# Side-chain swaps in a nanobody directed at HypC

The target is HypC, a small bacterial protein that helps assemble hydrogenases.

Target sequence: MCLAIPMKIKIIRGEFAQVEAGRLKRQINIQLLSSLKKGDYVIVHAGFAIKKLDPEQAKETLRMFDEIH

The starting binder is a 124-residue nanobody: QVQLQESGGGLVQAGGSLKLSCTASGLTGTPIASGWFRQIARKKREFVASIFVIDGSTNYLDSVKGRFIISRDDAKNTLYLQMNSLKPEDTAVYYCAALISYYYGGIITAPLYWGQGTQVTVSS

The two are predicted to dock like this:
Amino acid sequence: MCLAIPMKIKIIRGEFAQVEAGRLKRQINIQLLSSLKKGDYVIVHAGFAIKKLDPEQAKETLRMFDEIH
Amino acid sequence: QVQLQESGGGLVQAGGSLKLSCTASGLTGTPIASGWFRQIARKKREFVASIFVIDGSTNYLDSVKGRFIISRDDAKNTLYLQMNSLKPEDTAVYYCAALISYYYGGIITAPLYWGQGTQVTVSS
Repeated sequence: MCLAIPMKIKIIRGEFAQVEAGRLKRQINIQLLSSLKKGDYVIVHAGFAIKKLDPEQAKETLRMFDEIH
Repeated sequence: QVQLQESGGGLVQAGGSLKLSCTASGLTGTPIASGWFRQIARKKREFVASIFVIDGSTNYLDSVKGRFIISRDDAKNTLYLQMNSLKPEDTAVYYCAALISYYYGGIITAPLYWGQGTQVTVSS
């Protein structure tokens, strides 16, 4: 199981979203998840959003990445 | 090459049930997720349901929640969609999709594969 940096949804356009983590910006496919909105955090695999994190999961995961740095 | 084959479509009266199946063959990568989409004539294909392999989590289009159940049988490499309390607005071509991950030469890719579709018609 790999630890992945949560990416924040900034813009949703149909089946795609623009997401960010720090300076990293990506366009990803979101068509396998439902009920995503701007500000949600997702885990991305090979260009697809594969999990929506609840706010507590996102906070904890981001905390872990901050502690490593 | 991965091929997805749907079955179980047909004609059913409103209030009835159908169970769709999607059997995968030629799997050489790691399955990540599977899902069902549908296309109503002259409209864009819309998401219906998905299931993720790692944690079994599911997602549903709001209009089908509580009526449709997605599930997997890993031993048979088969994805299911149990469709209950069917309504005429559920009439569509239903497509199976699978996200399969490949690790090759240090690079990860994950193409999304699609089936050919199966017609579901719900009469009033």

The target site combines a loop around Gln31 to Ser34 with strand residues including His45, Phe48, Ile50 and Lys51. The nanobody meets it with its framework and all three CDR loops. Numbering runs sequentially along each chain rather than following an antibody scheme.

All structures and outcomes are computed, not measured, with each swap's effect inferred from a predicted interface. Every candidate carries binder swaps made on the reference, meaning the best design so far, and is compared with it.

## 1. Asn59Met and Leu99Arg

The prediction places Asn59Met with Leu99Arg far below the reference. In the starting design, CDR2 Asn59 rests against target Leu33, and CDR3 Leu99 against target Leu32 and Phe48. The candidate has no reliable pose. Forcing a charge against those hydrophobic side chains is a plausible cause, although the two swaps cannot be separated.

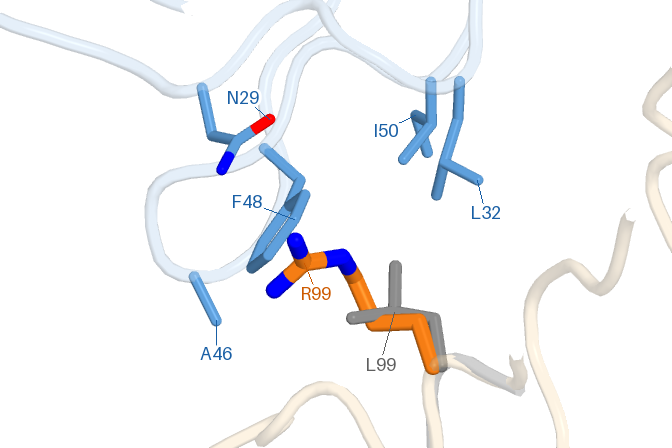
Leu99Arg, laid onto the earlier design's pose near target Leu32, Phe48 and Ile50, with the old side chain gray, the new one orange and target residues blue. Dashes in these pictures mark polar contacts in a single prediction; the text follows the consensus of the predictions, so the two can differ.

## 2. Leu99Asp

For Leu99Asp, predicted binding is much weaker, and no dependable pose emerges. This swap alone replaces the leucine touching target Leu32 and Phe48 with a short carboxylate. Candidates with either charge here fare badly, suggesting that the patch needs a nonpolar partner.

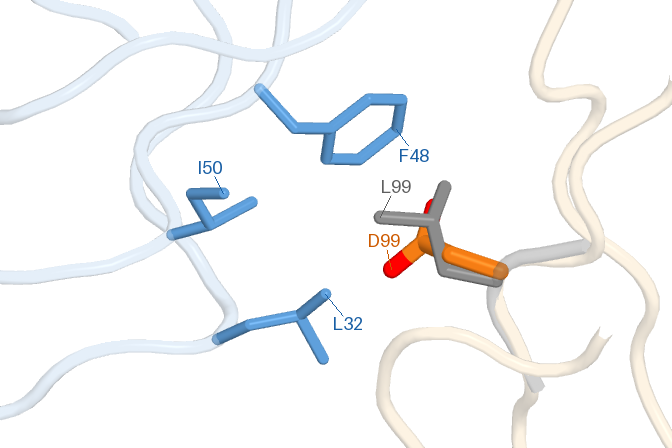
Leu99Asp, laid onto the earlier design's pose near target Leu32, Phe48 and Ile50.

## 3. Thr109Asn and Leu112Gln

Relative to the reference, Thr109Asn with Leu112Gln is expected to bind far worse. Both lie in CDR3, where Thr109 only grazes target Ala46 but Leu112 lies against target Gln31 and Phe48. The new pose is uncertain. A polar amide in place of the leucine is the likelier cause, though neither swap is isolated.

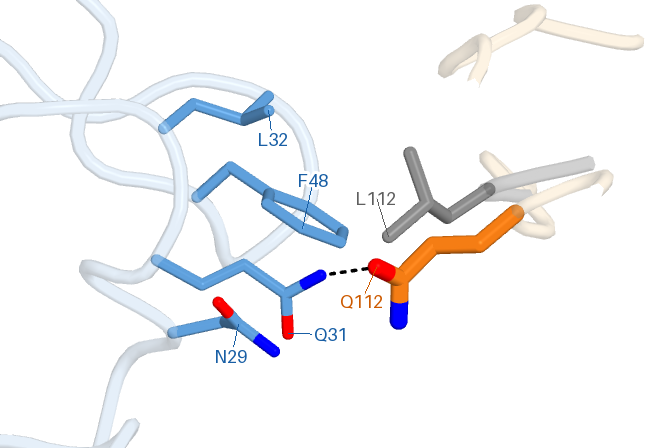
Leu112Gln beside target Gln31, Leu32 and Phe48.

## 4. Leu112Pro

According to the model, Leu112Pro likely diminishes binding sharply, and the complex cannot be placed with confidence. Proline lacks leucine's reach toward target Gln31 and Phe48 and also constrains the backbone. Either effect could disturb this end of CDR3.

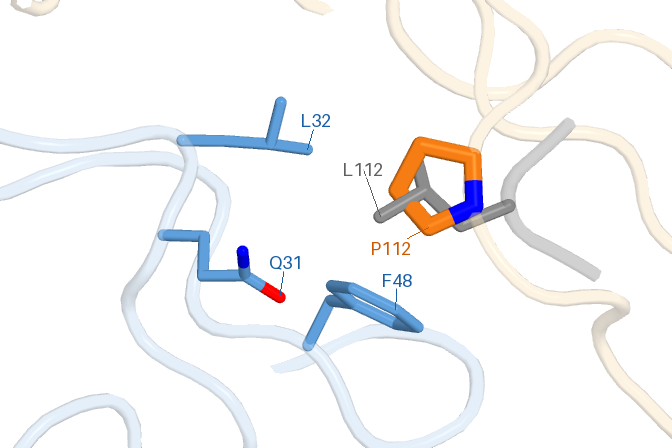
Leu112Pro beside target Gln31, Leu32 and Phe48.

## 5. Asn59Ser

Asn59Ser ranks about level with the reference in predicted binding. Where asparagine leans on target Leu33, serine hydrogen-bonds to the backbone and side chain of target Ser34. Binder Ile32 gains target Ile50, binder Phe47 gains target Leu33, and binder Phe52 trades target Leu32 and Leu33 for target Lys51. Gains and losses may cancel, and the starting design remains the reference.

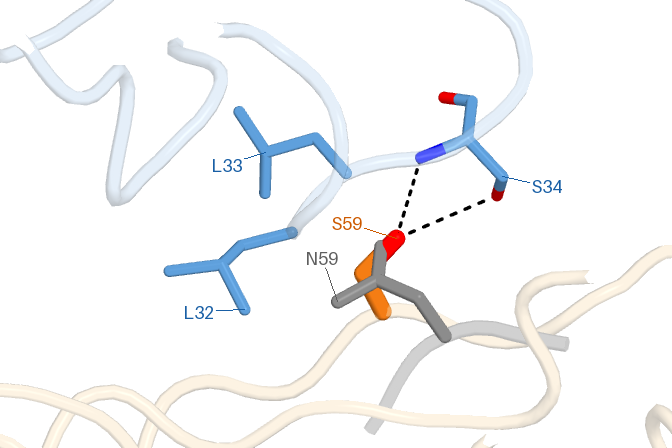
Asn59Ser beside target Leu32, Leu33 and Ser34.

## 6. Thr30Arg and Tyr103Asp

For Thr30Arg with Tyr103Asp, computed binding holds roughly steady. Neither position, in CDR1 and CDR3 respectively, touches the target consistently before or after, which probably explains why the charges are tolerated. Elsewhere, binder Asn59 gains a hydrogen bond to target Ser34, and binder Leu112 loses target Gln31. The swaps are not kept.

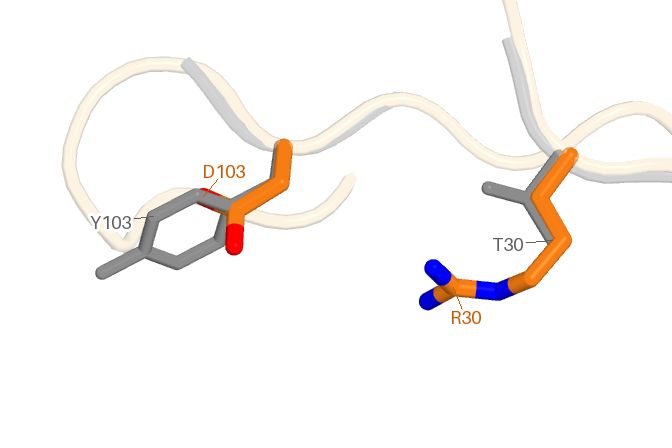
Thr30Arg and Tyr103Asp, with no target residue close enough to be drawn.

## 7. Asn59Asp and Ile108Thr

Compared with the reference, Asn59Asp with Ile108Thr is predicted to bind better. Asp59 leaves target Leu33 to sit against target Ser34, hydrogen-bonding to its backbone and side chain. CDR3 position 108 only brushes target His45 and Ala46 with either residue, while binder Ile32 gains target Ile50.

A carboxylate is a good acceptor for such bonds. However, Ser59 also bonds to target Ser34 without a net gain, so the bonds alone do not explain the result, and Thr108 may contribute. This candidate becomes the reference.

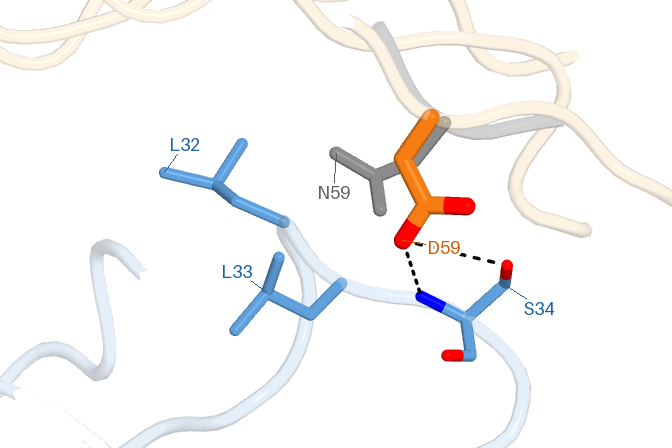
Asn59Asp beside target Leu32, Leu33 and Ser34.

## 8. Leu112Ile

The model indicates that Leu112Ile greatly weakens binding. Both residues touch target Phe48, so the contacts do not explain the drop. Isoleucine is similarly hydrophobic but branches closer to the backbone, which suggests that exact shape matters here.

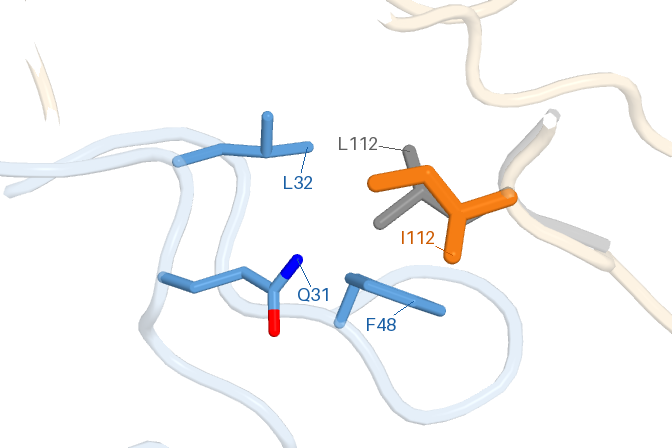
Leu112Ile beside target Gln31, Leu32 and Phe48.

## 9. Phe52Val and Leu112Gln

Phe52Val with Leu112Gln falls far below the reference in the prediction, with no trustworthy pose. In the reference, CDR2 Phe52 covers target Leu32, Leu33 and Ile50, and binder Leu112 meets target Phe48. Earlier losses at position 112 make glutamine a sufficient explanation, so little can be concluded about valine.

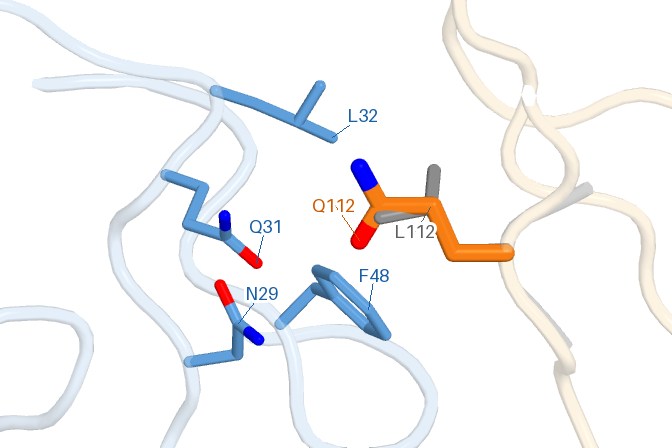
Leu112Gln beside target Gln31, Leu32 and Phe48.

## 10. Leu99Tyr and Ser101Thr

For Leu99Tyr with Ser101Thr, expected binding is much lower and the pose is unresolved. Tyrosine may be too bulky for leucine's place against target Leu32 and Phe48. CDR3 Ser101 touches and hydrogen-bonds to target His45, and threonine keeps the hydroxyl but adds a methyl that could crowd it. Either swap could be responsible.

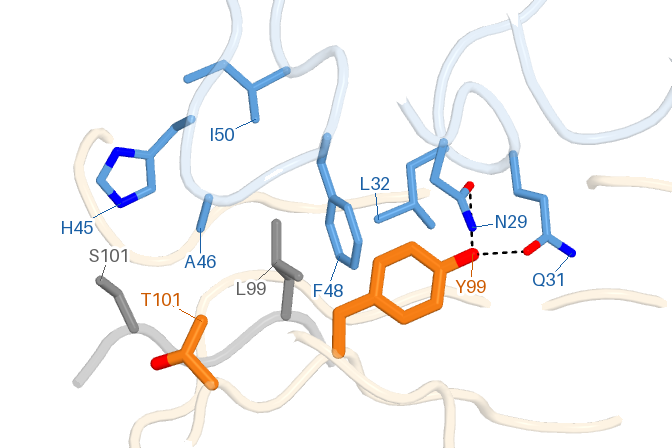
Leu99Tyr and Ser101Thr near target Leu32, His45, Phe48 and Ile50.

## 11. Asp55Thr and Leu112Phe

Against the reference, Asp55Thr with Leu112Phe is modelled to bind far worse, without a credible pose. Neutral threonine cannot reproduce the salt bridge from CDR2 Asp55 to target Lys51. Phenylalanine puts a rigid ring where leucine meets target Phe48. Given the sensitivity of position 112, the salt bridge's own value remains unknown.

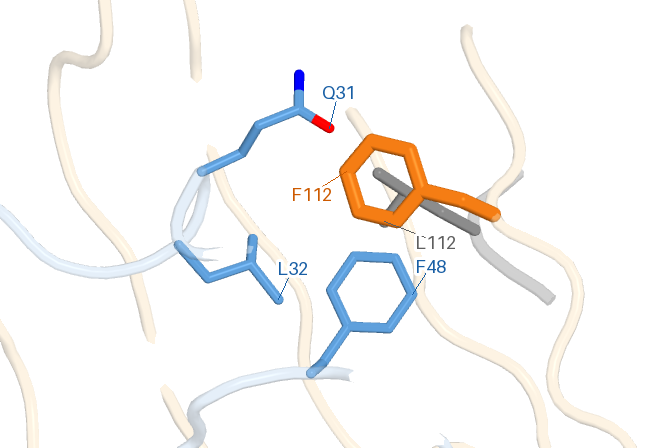
Leu112Phe beside target Gln31, Leu32 and Phe48.

## 12. Ser57Trp and Pro111Tyr

By the model's estimate, Ser57Trp with Pro111Tyr likely enhances binding. CDR2 Ser57 has no lasting target contact, whereas tryptophan spreads across target Leu33, Lys51 and Lys52. Its broad ring suits both the leucine and the hydrocarbon stems of the lysines. CDR3 position 111 makes no consistent contact as either residue.

Binder Phe47 gains target Leu33, binder Ala110 gains target Phe48, and binder Phe52 exchanges target Leu32 and Leu33 for target Lys51. Tryptophan is the more obvious contributor, but tyrosine could act indirectly through loop shape. Both are carried into the new reference.

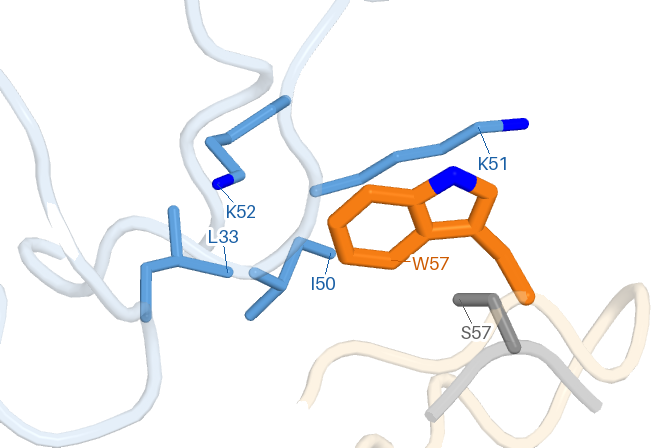
Ser57Trp beside target Leu33, Ile50, Lys51 and Lys52.

## 13. Asp55Ser and Leu99Arg

The calculation puts Asp55Ser with Leu99Arg far below the reference and finds no convincing pose. Serine removes the charge paired with target Lys51, while arginine again displaces the leucine against target Leu32 and Phe48. The result fits a nonpolar requirement at position 99 but does not isolate the role of Asp55.

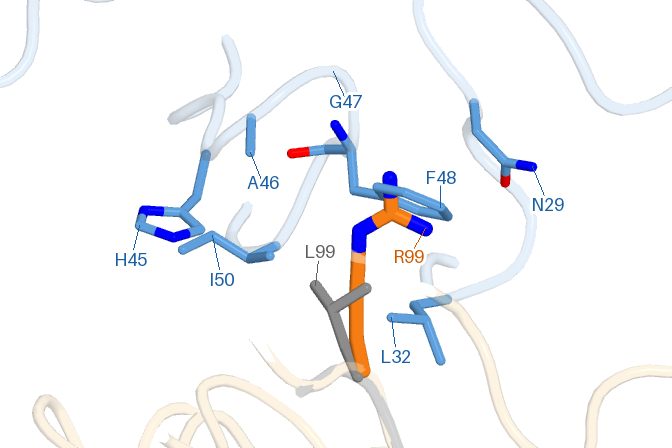
Leu99Arg, laid onto the earlier design's pose near target Leu32, His45, Phe48 and Ile50.

## 14. Ala110Leu and Leu112Ile

For Ala110Leu with Leu112Ile, predicted binding drops steeply, and the pose is unreliable. In this reference, CDR3 Ala110 touches target Phe48, and binder Leu112 touches target Gln31, Leu32 and Phe48. A larger residue at 110 might crowd the target's ring, but Leu112Ile alone already causes a large predicted loss in candidate 8.

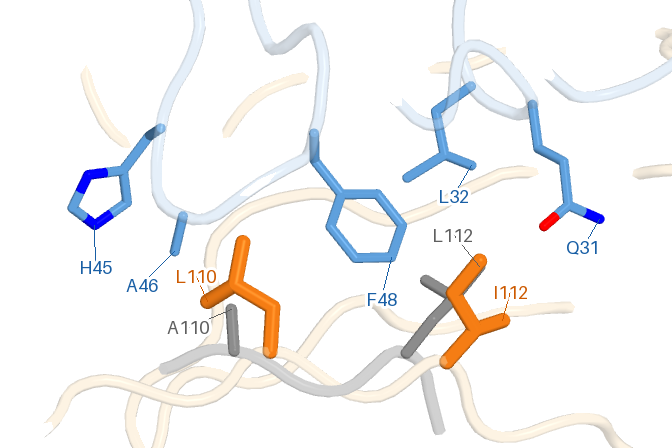
Ala110Leu and Leu112Ile near target Gln31, Leu32, Ala46 and Phe48.

## 15. Phe52Asp

Relative to the reference, Phe52Asp is expected to bind about equally well. Phenylalanine rests on target Ile50 and Lys51, which aspartate hardly reaches. The ring thus appears dispensable, perhaps because binder Trp57 and Phe47 now cover target Leu33. The reference is unchanged.

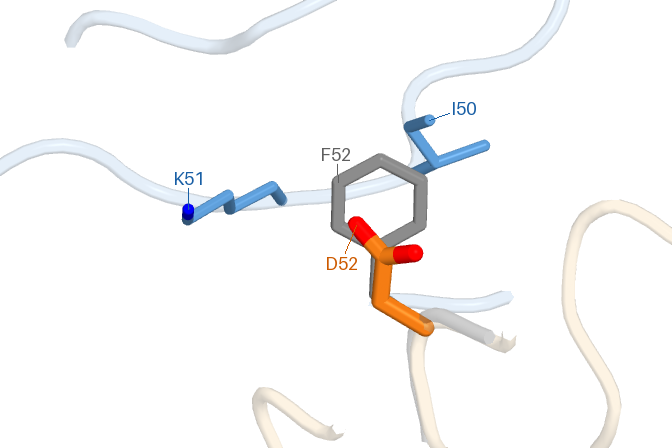
Phe52Asp beside target Ile50 and Lys51.

## 16. Ile32Leu and Asp59Asn

The model suggests that Ile32Leu with Asp59Asn markedly reduces binding. CDR1 position 32 keeps target His45 but loses target Ile50. In this reference, Asp59 sits against target Ser34, hydrogen-bonds to its backbone and forms a salt bridge with target Lys52. Neutral asparagine gives up these contacts and returns to target Leu33.

Among other shifts, binder Ser101 loses its hydrogen bond to target His45, while binder Arg45 gains a salt bridge with target Glu15, evidently too little to compensate. The result is consistent with a useful negative charge at position 59, though Leu32 in the binder may share responsibility.

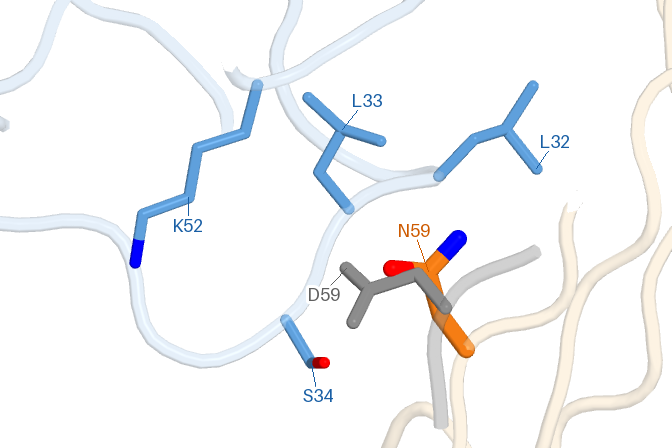
Asp59Asn beside target Leu32, Leu33, Ser34 and Lys52.

## 17. Leu112Trp

Leu112Trp ranks far below the reference in predicted binding and has no well-defined pose. Tryptophan is probably too large for the space leucine fills against target Gln31, Leu32 and Phe48. Together with the smaller, polar and differently branched replacements, it points to a close fit around leucine.

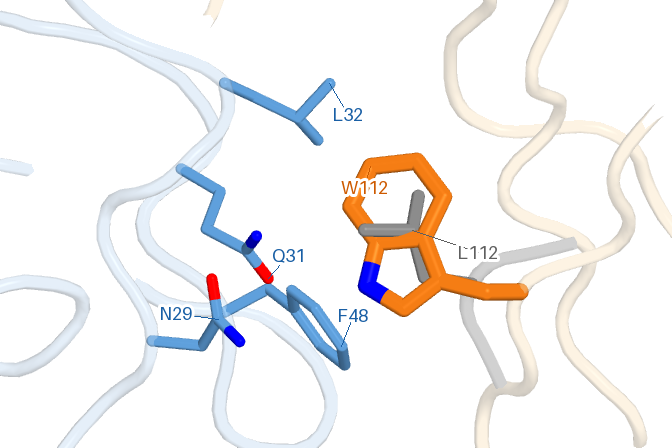
Leu112Trp beside target Gln31, Leu32 and Phe48.

## 18. Phe52Val

For Phe52Val alone, predicted binding is stronger. Valine only skims target Ile50 and Lys51, where phenylalanine lies against them, so added contact does not explain the gain. Removing the ring may ease crowding near binder Trp57. Aspartate is also small but brings no gain, perhaps because its charge offsets that relief. This candidate becomes the reference.

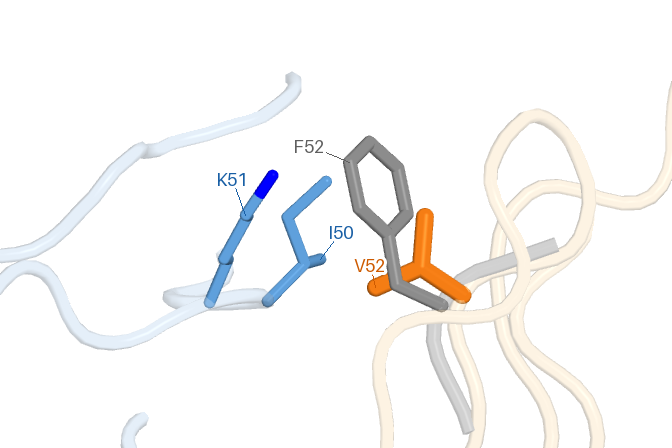
Phe52Val beside target Ile50 and Lys51.

## The resulting design

Candidate 18 is the best overall, carrying Phe52Val, Ser57Trp, Asn59Asp, Ile108Thr and Pro111Tyr. It has a confidently modelled interface and is predicted to bind far better than the starting design.

Final sequence: QVQLQESGGGLVQAGGSLKLSCTASGLTGTPIASGWFRQIARKKREFVASIVVIDGWTDYLDSVKGRFIISRDDAKNTLYLQMNSLKPEDTAVYYCAALISYYYGGITTAYLYWGQGTQVTVSS

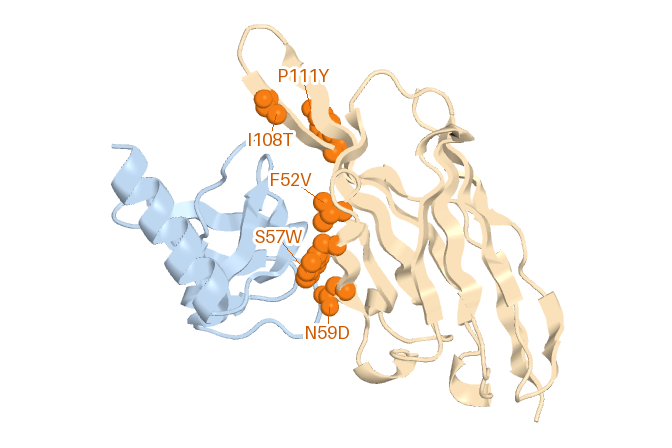
The whole final complex, with the target pale blue, the binder pale orange and side chains that differ from the start shown as orange spheres.

## What HypC wants from a binder

The predictions favor leucines at binder positions 99 and 112, against target Leu32 and Phe48. Every candidate replacing either fares far worse, and single swaps argue against aspartate at 99 and proline, isoleucine or tryptophan at 112. Binder Phe37, Phe47 and Ser50, never varied, also hold the target loop, the serine through a hydrogen bond to the backbone of target Leu32.

In CDR2, the predictions favor a broad aromatic at 57 across target Leu33, Lys51 and Lys52, and an aspartate at 59 that bonds to target Ser34 and pairs with target Lys52. Each arrives with a companion swap, so its separate contribution is inferred. With these present, small, nonpolar valine is preferred at 52.

The best model also retains binder Asp55 paired with target Lys51, binder Ser101 bonded to target His45, binder Ile32 against target His45 and Ile50, and binder Ala110 against target Phe48, although none is tested alone. Overall, the predictions favor building contacts from CDR2 while avoiding charge, extra bulk or altered branching at the two CDR3 leucines.